Engineer: One glutamate stands out on a helix of our target, a helix-turn-helix domain-containing protein from Bacillaceae, because a loop of the antibody Fv surrounds it with hydrogen bonds.

The target sequence is: MEEKLTILIGEPLRKLRKQKLQSQEDLADYSKLNRKYISNLERNLQSPTLETIIKLAIALDIKPSEFIKEIEKYEANAQYLLEASKEVEEIKAVYSQNKNNSKND

The starting Fv is: VH: EVQLVQSGAEVKKPGESLKISCKGSGYIFANSFLGWVRQMPGKGLEWMGIILPLNSVTHYSPSFQGQVTISADKSITTAYLQWSSLKASDTAMYYCARMRVLSSETGLNLWGQGTLVTVSS VL: DIVMTQTPLSSPVTLGQPASISCRSSQSVVKSYGNALLSWLQQRPGQPPRLLIYEVSNRASGVPDRFSGSGAGTDFTLKISRVEAEDVGVYYCMQVDISLSTFGGGTKVEIK

Predicted structure:
Amino acid sequence: MEEKLTILIGEPLRKLRKQKLQSQEDLADYSKLNRKYISNLERNLQSPTLETIIKLAIALDIKPSEFIKEIEKYEANAQYLLEASKEVEEIKAVYSQNKNNSKND
Amino acid sequence: EVQLVQSGAEVKKPGESLKISCKGSGYIFANSFLGWVRQMPGKGLEWMGIILPLNSVTHYSPSFQGQVTISADKSITTAYLQWSSLKASDTAMYYCARMRVLSSETGLNLWGQGTLVTVSS
Amino acid sequence: DIVMTQTPLSSPVTLGQPASISCRSSQSVVKSYGNALLSWLQQRPGQPPRLLIYEVSNRASGVPDRFSGSGAGTDFTLKISRVEAEDVGVYYCMQVDISLSTFGGGTKVEIK
Repeated sequence: MEEKLTILIGEPLRKLRKQKLQSQEDLADYSKLNRKYISNLERNLQSPTLETIIKLAIALDIKPSEFIKEIEKYEANAQYLLEASKEVEEIKAVYSQNKNNSKND
Repeated sequence: EVQLVQSGAEVKKPGESLKISCKGSGYIFANSFLGWVRQMPGKGLEWMGIILPLNSVTHYSPSFQGQVTISADKSITTAYLQWSSLKASDTAMYYCARMRVLSSETGLNLWGQGTLVTVSS
Repeated sequence: DIVMTQTPLSSPVTLGQPASISCRSSQSVVKSYGNALLSWLQQRPGQPPRLLIYEVSNRASGVPDRFSGSGAGTDFTLKISRVEAEDVGVYYCMQVDISLSTFGGGTKVEIK
């Protein structure tokens, strides 16, 4: 069985951090997180909670929505977005079929 | 310098195997899609398929599914196009190209120089 | 599969005059995860293709402003306002998609 696609946040985080001229240690200090954890996030070895994303955005002096935008624009995430869109289209098609059948009953 | 450099021209006989390469430099190779394009002599461009080197997930054009193998080795920033048994109809120019779909300059925004493959008895 | 149909097949043009190339897609090129990914490529004789226009109307870096793209629905157009000798070559439209991309058949631009 193939590994499930996941959203990748590492390069988006690294890009935003470098744009603010912060080291991993600077970001860790500002966000009150561990530097090793920042390194793991940038290498996609751990997934952050929403709270962690917000903490990082504040420490970078950006809106959380800007961080999400960078994640959405990351080219490697196109595979995830494609598969998610296909799954939703399939669900909607089945749902529409079932709804029509109920209406006819 | 941002570039894709392909392996040199090949002259082969039908039935032989072949693996041609495309080496990227000057950008983060693993994080961008890389596609292969065929151009038969005097003909237009044909889409063969794509790979994301980060996870090696591929998508093939139906015409090429099962006919070629696309692979990548991100540790040496190189992608490959491979035939197990060449046919005379495989005679063509083969290009690799970087594809982007979410950021600026979407499409095939970086091209290799091409690899001419000639298959003849 | 999305079929891309280009016209004309050949476009001989007097130097300094405009050229116009048409491309029609069999269905929408707007992606559920993104924008309308319609590109124009230029292939000069003996050279690899290069990106000319992306997302219908945006010029790629280094492309002269005599090239412009436009389109609505499934109909797209590439225009060259004043054809120069260096513009000789074959032009392709392409719908861009990671699952399956497709090219138009090409339009050869020549100086007559």

How does the Fv sit on this site?

Analyst: That residue is target Glu75. HC and LC mark the binder's heavy and light chains, and numbering runs sequentially along each chain rather than by an antibody scheme. The structures are computed, not measured, as is every verdict on whether binding strengthens, weakens or holds.

In CDR-H3, HC Val101, Leu102 and Ser103 hydrogen bond to Glu75 through their backbone. HC Asn31 meets target Tyr74, while CDR-H2 lies by target Ala76 and Gln79. Further along the helix, the LC reaches target Leu81, Leu82 and Ser85.

Engineer: Taking that design as the baseline, what does HC N31F in CDR-H1 do?

Analyst: Predicted affinity falls sharply. HC Asn31 both hydrogen bonds to target Tyr74 and rests against it. Phenylalanine has no side-chain group to form that bond and needs more room, either of which could explain the loss, but the candidate has no reliable modelled position to confirm this.

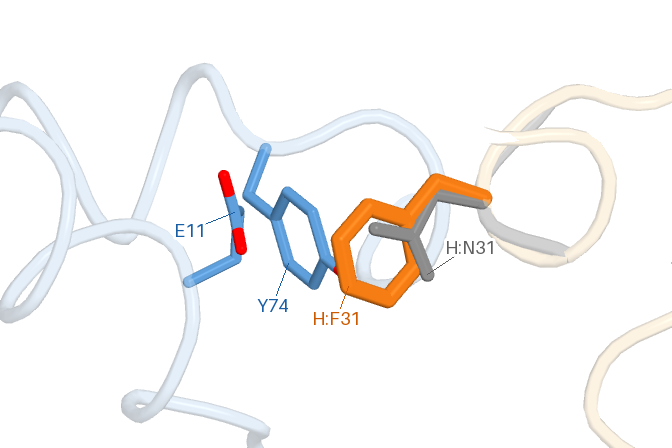
HC N31F laid onto the baseline pose, with the old side chain gray, the new one orange, and target Glu11 and Tyr74 blue. In every panel, a dashed line is a polar contact in that particular model; the description keeps to bonds found in a majority of the models.

Engineer: How does HC L54W in CDR-H2 fare?

Analyst: It is predicted to bind more weakly. HC Leu54 only grazes target Leu8 and Ala76. A bulky indole may fit poorly at this edge of the site, though its placement is too uncertain to say.

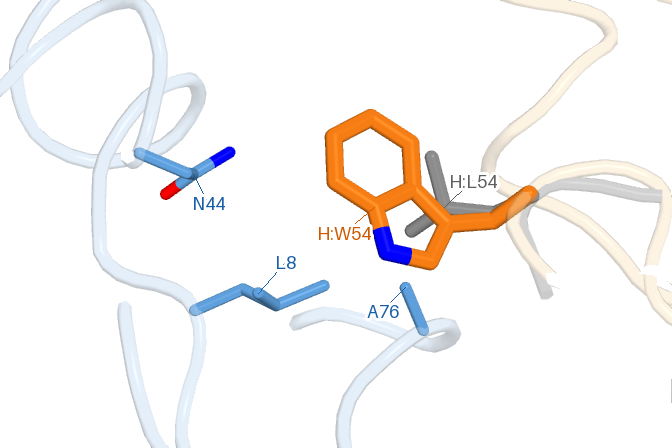
HC L54W with target Leu8, Asn44 and Ala76.

Engineer: What about LC I98M in CDR-L3?

Analyst: That candidate is inferior by the score. LC Ile98 nestles against target Ala78, Gln79 and Leu82. Methionine is also hydrophobic, but it is unbranched and more flexible, so it may fill that space less snugly. There is no dependable structure to check this against.

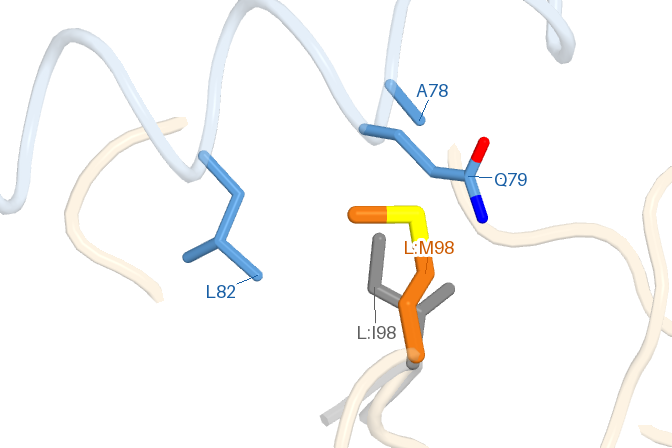
LC I98M beside target Ala78, Gln79 and Leu82.

Engineer: And a charged residue in CDR-H2, HC L54D?

Analyst: Predicted affinity falls. The leucine's light contacts are with nonpolar target residues, Leu8 and Ala76, which would offer a carboxylate little in return for lost water. The aspartate cannot be placed confidently, but with tryptophan also losing, a moderately sized nonpolar side chain seems preferred.

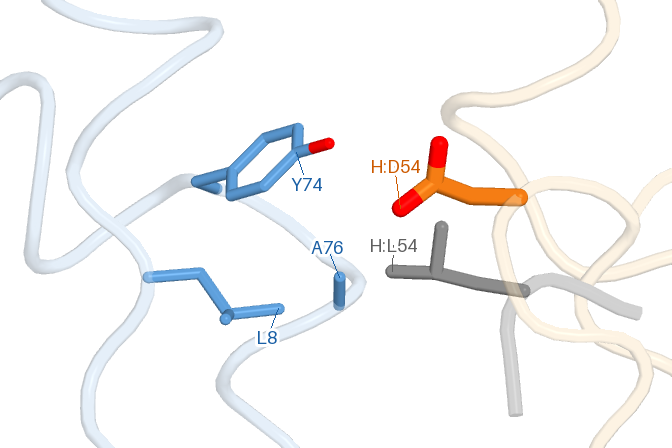
HC L54D with target Leu8, Tyr74 and Ala76.

Engineer: In CDR-H3, what comes of HC V101H?

Analyst: It is predicted to bind far more weakly. HC Val101 bonds to target Glu75 through its backbone, which histidine could do in principle. The candidate's geometry is unresolved, so it is only an inference that the larger ring disturbs the loop presenting that backbone.

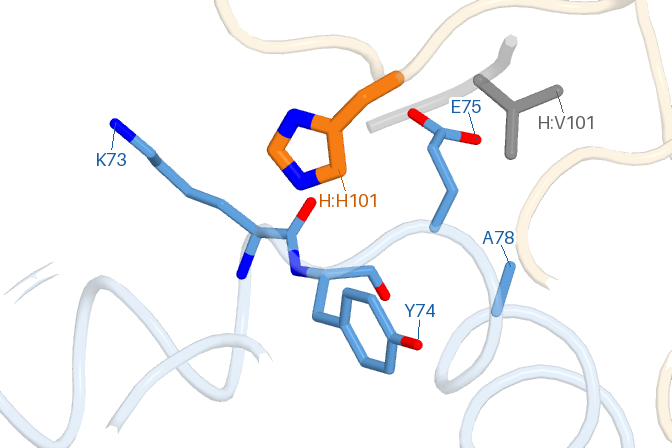
HC V101H laid onto the baseline pose, with target Lys73, Tyr74, Glu75 and Ala78.

Engineer: And HC V101N at the same position?

Analyst: It is far inferior by the score, again without a trustworthy structure. Asparagine is close to valine in size, so bulk alone cannot explain both results. Both substitutions remove a nonpolar, beta-branched side chain, which may help shape the loop for its bonds to target Glu75.

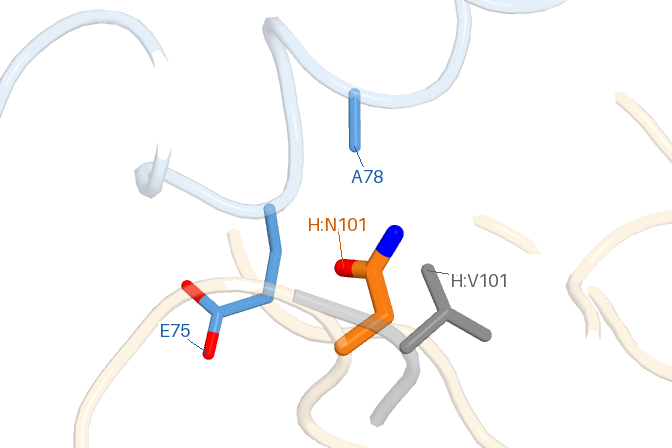
HC V101N near target Glu75 and Ala78.

Engineer: What happens with LC S32L in CDR-L1?

Analyst: Predicted affinity rises, and this candidate becomes the baseline. LC Ser32 hydrogen bonds to target Ser85, whereas the leucine lies against target Leu81 and Leu82. Covering that hydrophobic patch plausibly outweighs the lost bond. The gain comes even though target Gln79 loses its packing with HC Phe33 and Leu52 and its hydrogen bond with HC Asn55.

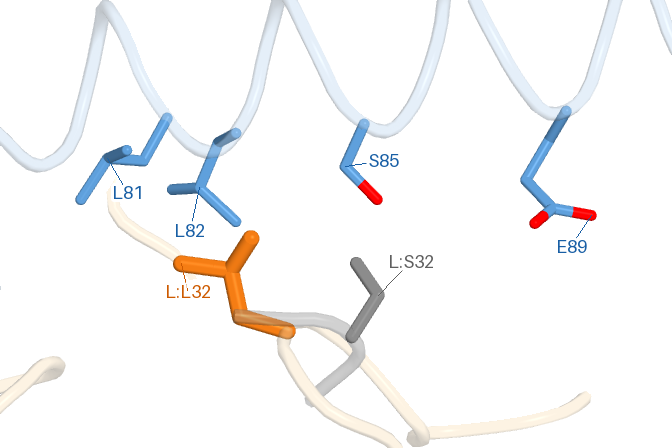
LC S32L with target Leu81, Leu82, Ser85 and Glu89.

Engineer: From that baseline, how does LC L32T compare?

Analyst: Predicted affinity falls steeply. Threonine touches target Ser85 instead of Leu81 and Leu82, and is probably too short and polar to cover them. LC Tyr33 picks up contact with target Leu81, but that does not make up the difference.

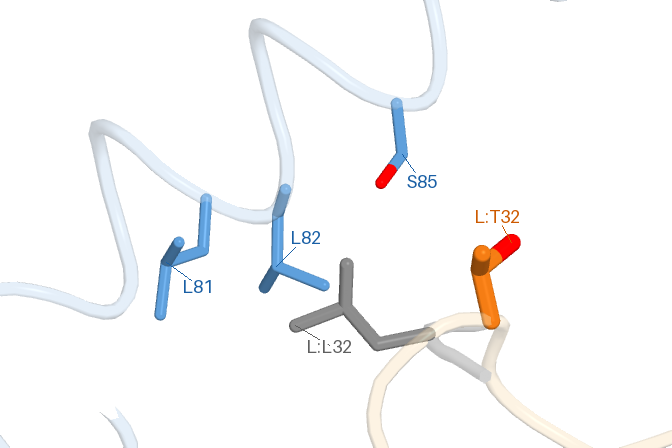
LC L32T beside target Leu81, Leu82 and Ser85.

Engineer: What does HC R100S do in CDR-H3?

Analyst: Predicted affinity is essentially unchanged, and the baseline keeps arginine. HC Arg100 leans on target Glu75, which serine hardly reaches, while HC Leu102 gains contact with target Glu72. Either that compensates, or the arginine contributes little despite its positive charge near a glutamate.

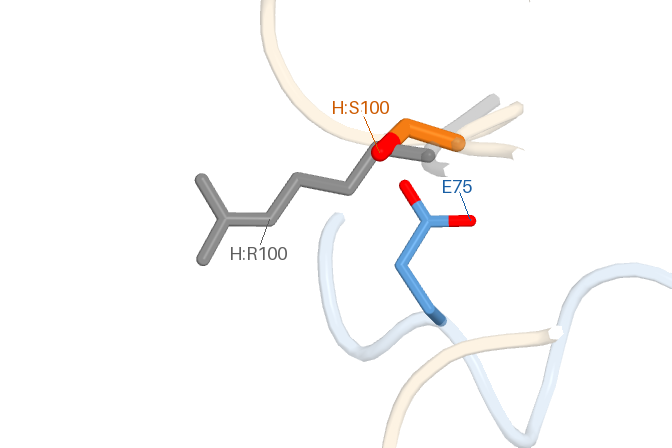
HC R100S with target Glu75.

Engineer: How about HC H59Q in CDR-H2?

Analyst: The candidate is predicted to bind more weakly. Histidine and glutamine each just brush target Gln79, so the contacts do not explain the difference.

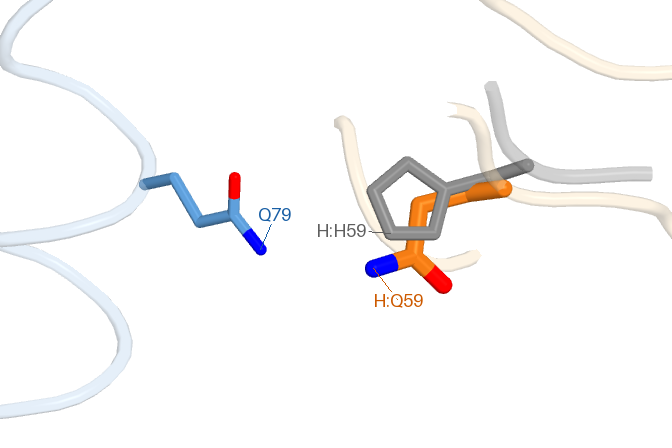
HC H59Q near target Gln79.

Engineer: What is the verdict on HC F33W in CDR-H1?

Analyst: It is superior by the score and joins LC S32L in the baseline. HC Phe33 rests on target Ala78, while tryptophan lies against target Gln79 and hydrogen bonds to the backbone of target Glu75. The indole keeps an aromatic face and adds an NH donor that phenylalanine lacks, a likely source of the gain.

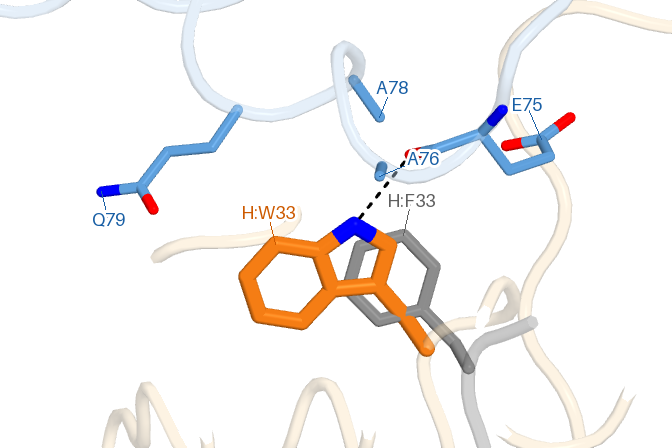
HC F33W with target Glu75, Ala76, Ala78 and Gln79.

Engineer: And tryptophan in CDR-L1, as LC L32W?

Analyst: That candidate is predicted to bind much more weakly. Compared with leucine, the ring keeps target Leu81 but trades Leu82 for Ser85. HC Val101 also loses contact with target Ala78 and Leu82, and HC Leu102 with target Asn77. This suggests that too much bulk here eases CDR-H3 away from the helix.

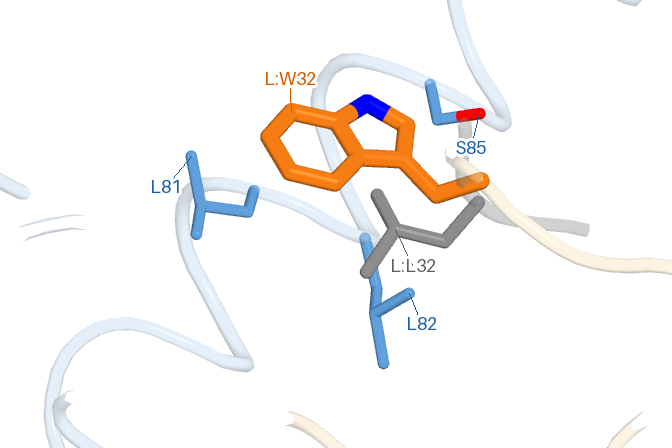
LC L32W beside target Leu81, Leu82 and Ser85.

Engineer: Where does LC I98Y in CDR-L3 land?

Analyst: It is far inferior by the score. Tyrosine retains the isoleucine's contacts with target Ala78, Gln79 and Leu82, and adds hydrogen bonds to target Glu83 and the Gln79 backbone. However, Gln79 loses its packing with HC Trp33, along with the packing and hydrogen bond that HC His59 supplies in this baseline. The larger ring apparently makes its own bonds at its neighbors' expense.

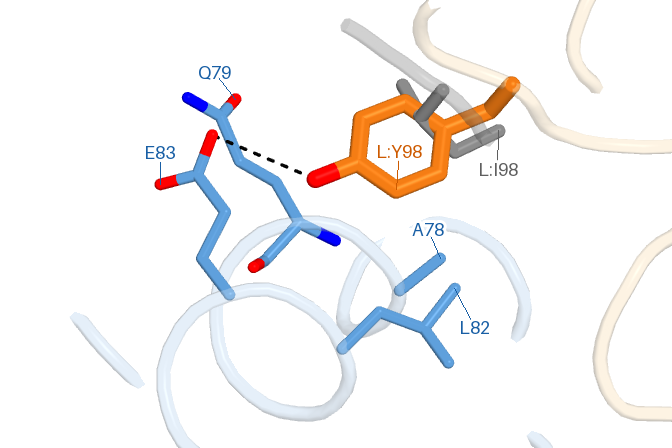
LC I98Y with target Ala78, Gln79, Leu82 and Glu83.

Engineer: What follows from LC K31S in CDR-L1?

Analyst: A large fall in predicted affinity. LC Lys31 bonds through its backbone to target Ser85 and lies along target Glu89, whereas serine merely skims target Leu82. Other contacts go too: LC Val30 with target Lys86, LC Leu32 with target Leu81, and HC Leu102 with target Asn77. The long, positive side chain may steady the loop beside this acidic stretch of helix.

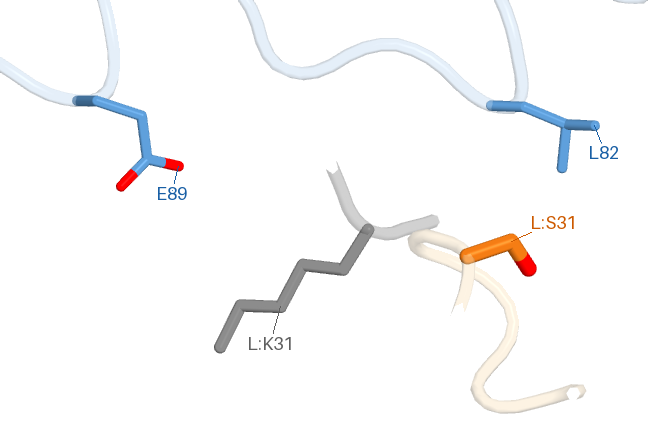
LC K31S near target Leu82 and Glu89.

Engineer: How does HC I28Y in CDR-H1 do?

Analyst: Predicted affinity falls. Both residues make only glancing contact with target Glu11, but the surroundings shift. HC Asn31 trades its bond to target Tyr74 for one to the Glu75 backbone, HC Trp33 packs against target Glu75 instead of Gln79, and HC Leu54 reaches Tyr74. HC Ser103 also loses its backbone bond to Glu75. The rearrangement seems to cost more than it returns.

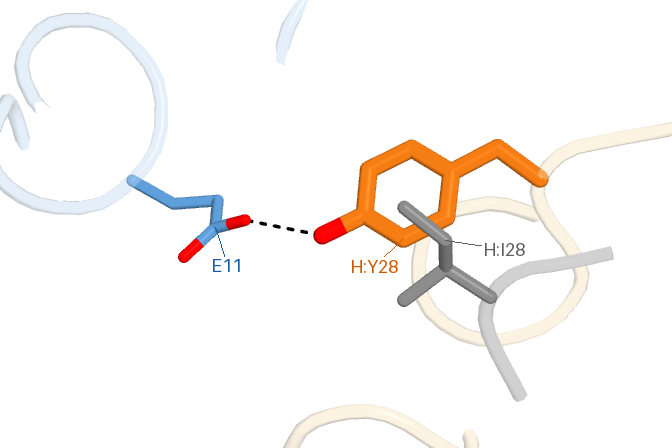
HC I28Y with target Glu11.

Engineer: And HC I28D at that position?

Analyst: It is predicted to bind more tightly and is carried into the baseline. The contacts do not account for this. Isoleucine scarcely meets target Glu11, and aspartate puts a negative charge near that glutamate, which would ordinarily be unfavorable.

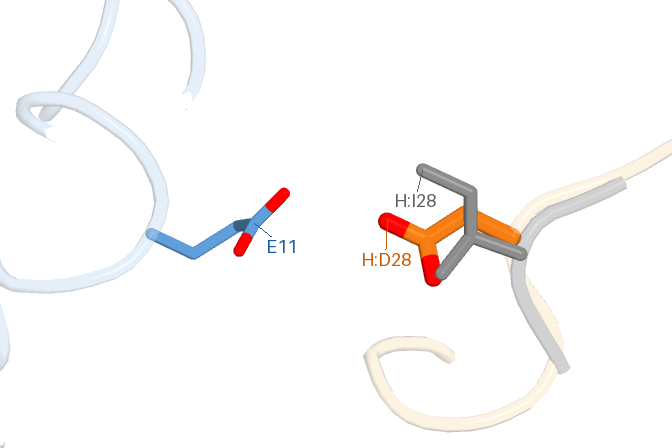
HC I28D with target Glu11.

Engineer: What about LC L32I in CDR-L1?

Analyst: The two are about level by the score, so leucine stays. Isoleucine covers the same target Leu81 and Leu82, and LC Tyr33 gains a hydrogen bond to the backbone of target Glu72. Size and hydrophobicity appear to matter more here than where the side chain branches.

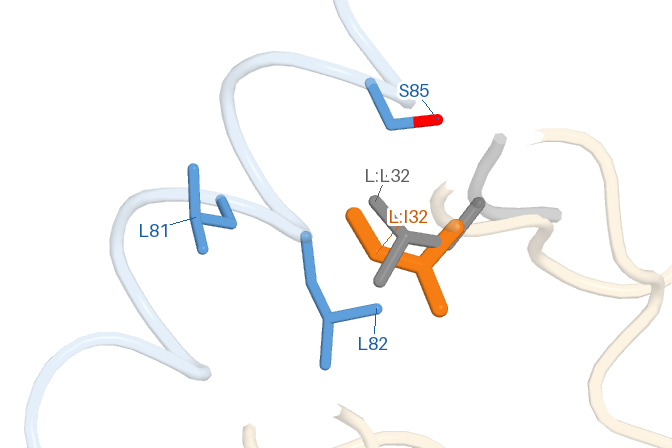
LC L32I beside target Leu81, Leu82 and Ser85.

Engineer: Which design ranks highest overall?

Analyst: The one combining LC S32L, HC F33W and HC I28D. It is predicted to bind far more tightly than the starting Fv, with moderate confidence in its modelled interface.

Its sequence is: VH: EVQLVQSGAEVKKPGESLKISCKGSGYDFANSWLGWVRQMPGKGLEWMGIILPLNSVTHYSPSFQGQVTISADKSITTAYLQWSSLKASDTAMYYCARMRVLSSETGLNLWGQGTLVTVSS VL: DIVMTQTPLSSPVTLGQPASISCRSSQSVVKLYGNALLSWLQQRPGQPPRLLIYEVSNRASGVPDRFSGSGAGTDFTLKISRVEAEDVGVYYCMQVDISLSTFGGGTKVEIK

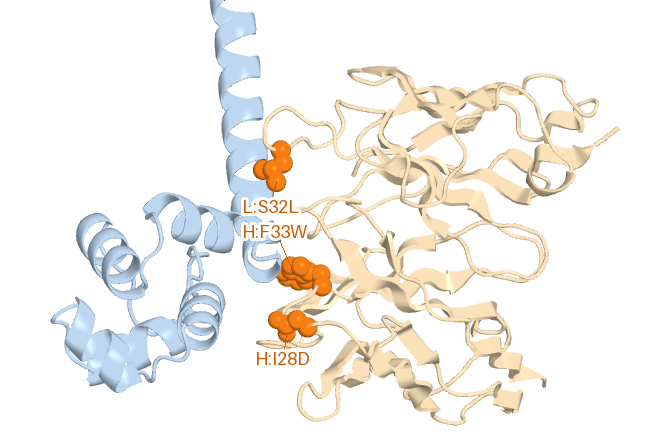
The whole final complex, with the target pale blue, the binder pale orange, and side chains that differ from the start as orange spheres.

Engineer: So what does this target want from a binder?

Analyst: The predictions favor a CDR-H3 that holds target Glu75 through the backbone of HC Val101, Leu102 and Ser103, with compact, nonpolar valine at HC 101. HC Arg100 seems less important, since serine does about as well. Nearby, they favor side chains that both pack and hydrogen bond: HC Asn31 at target Tyr74, HC Trp33 at target Glu75 and Gln79, and HC His59 at Gln79.

The target's hydrophobic surface of Ala78, Leu81 and Leu82 is best matched by medium-sized, branched side chains, leucine or isoleucine at LC 32 and isoleucine at LC 98. Beyond it, lysine is preferred at LC 31, beside target Ser85 and Glu89. At the other edge, leucine is favored at HC 54 and aspartate at HC 28, the latter for no evident structural reason.

The predictions argue against histidine or asparagine at HC 101, phenylalanine at HC 31, small polar residues at LC 31 or 32, and large aromatics at LC 32 or 98. Those rings make contacts of their own, but in the models the neighboring loops lose part of their hold on the helix.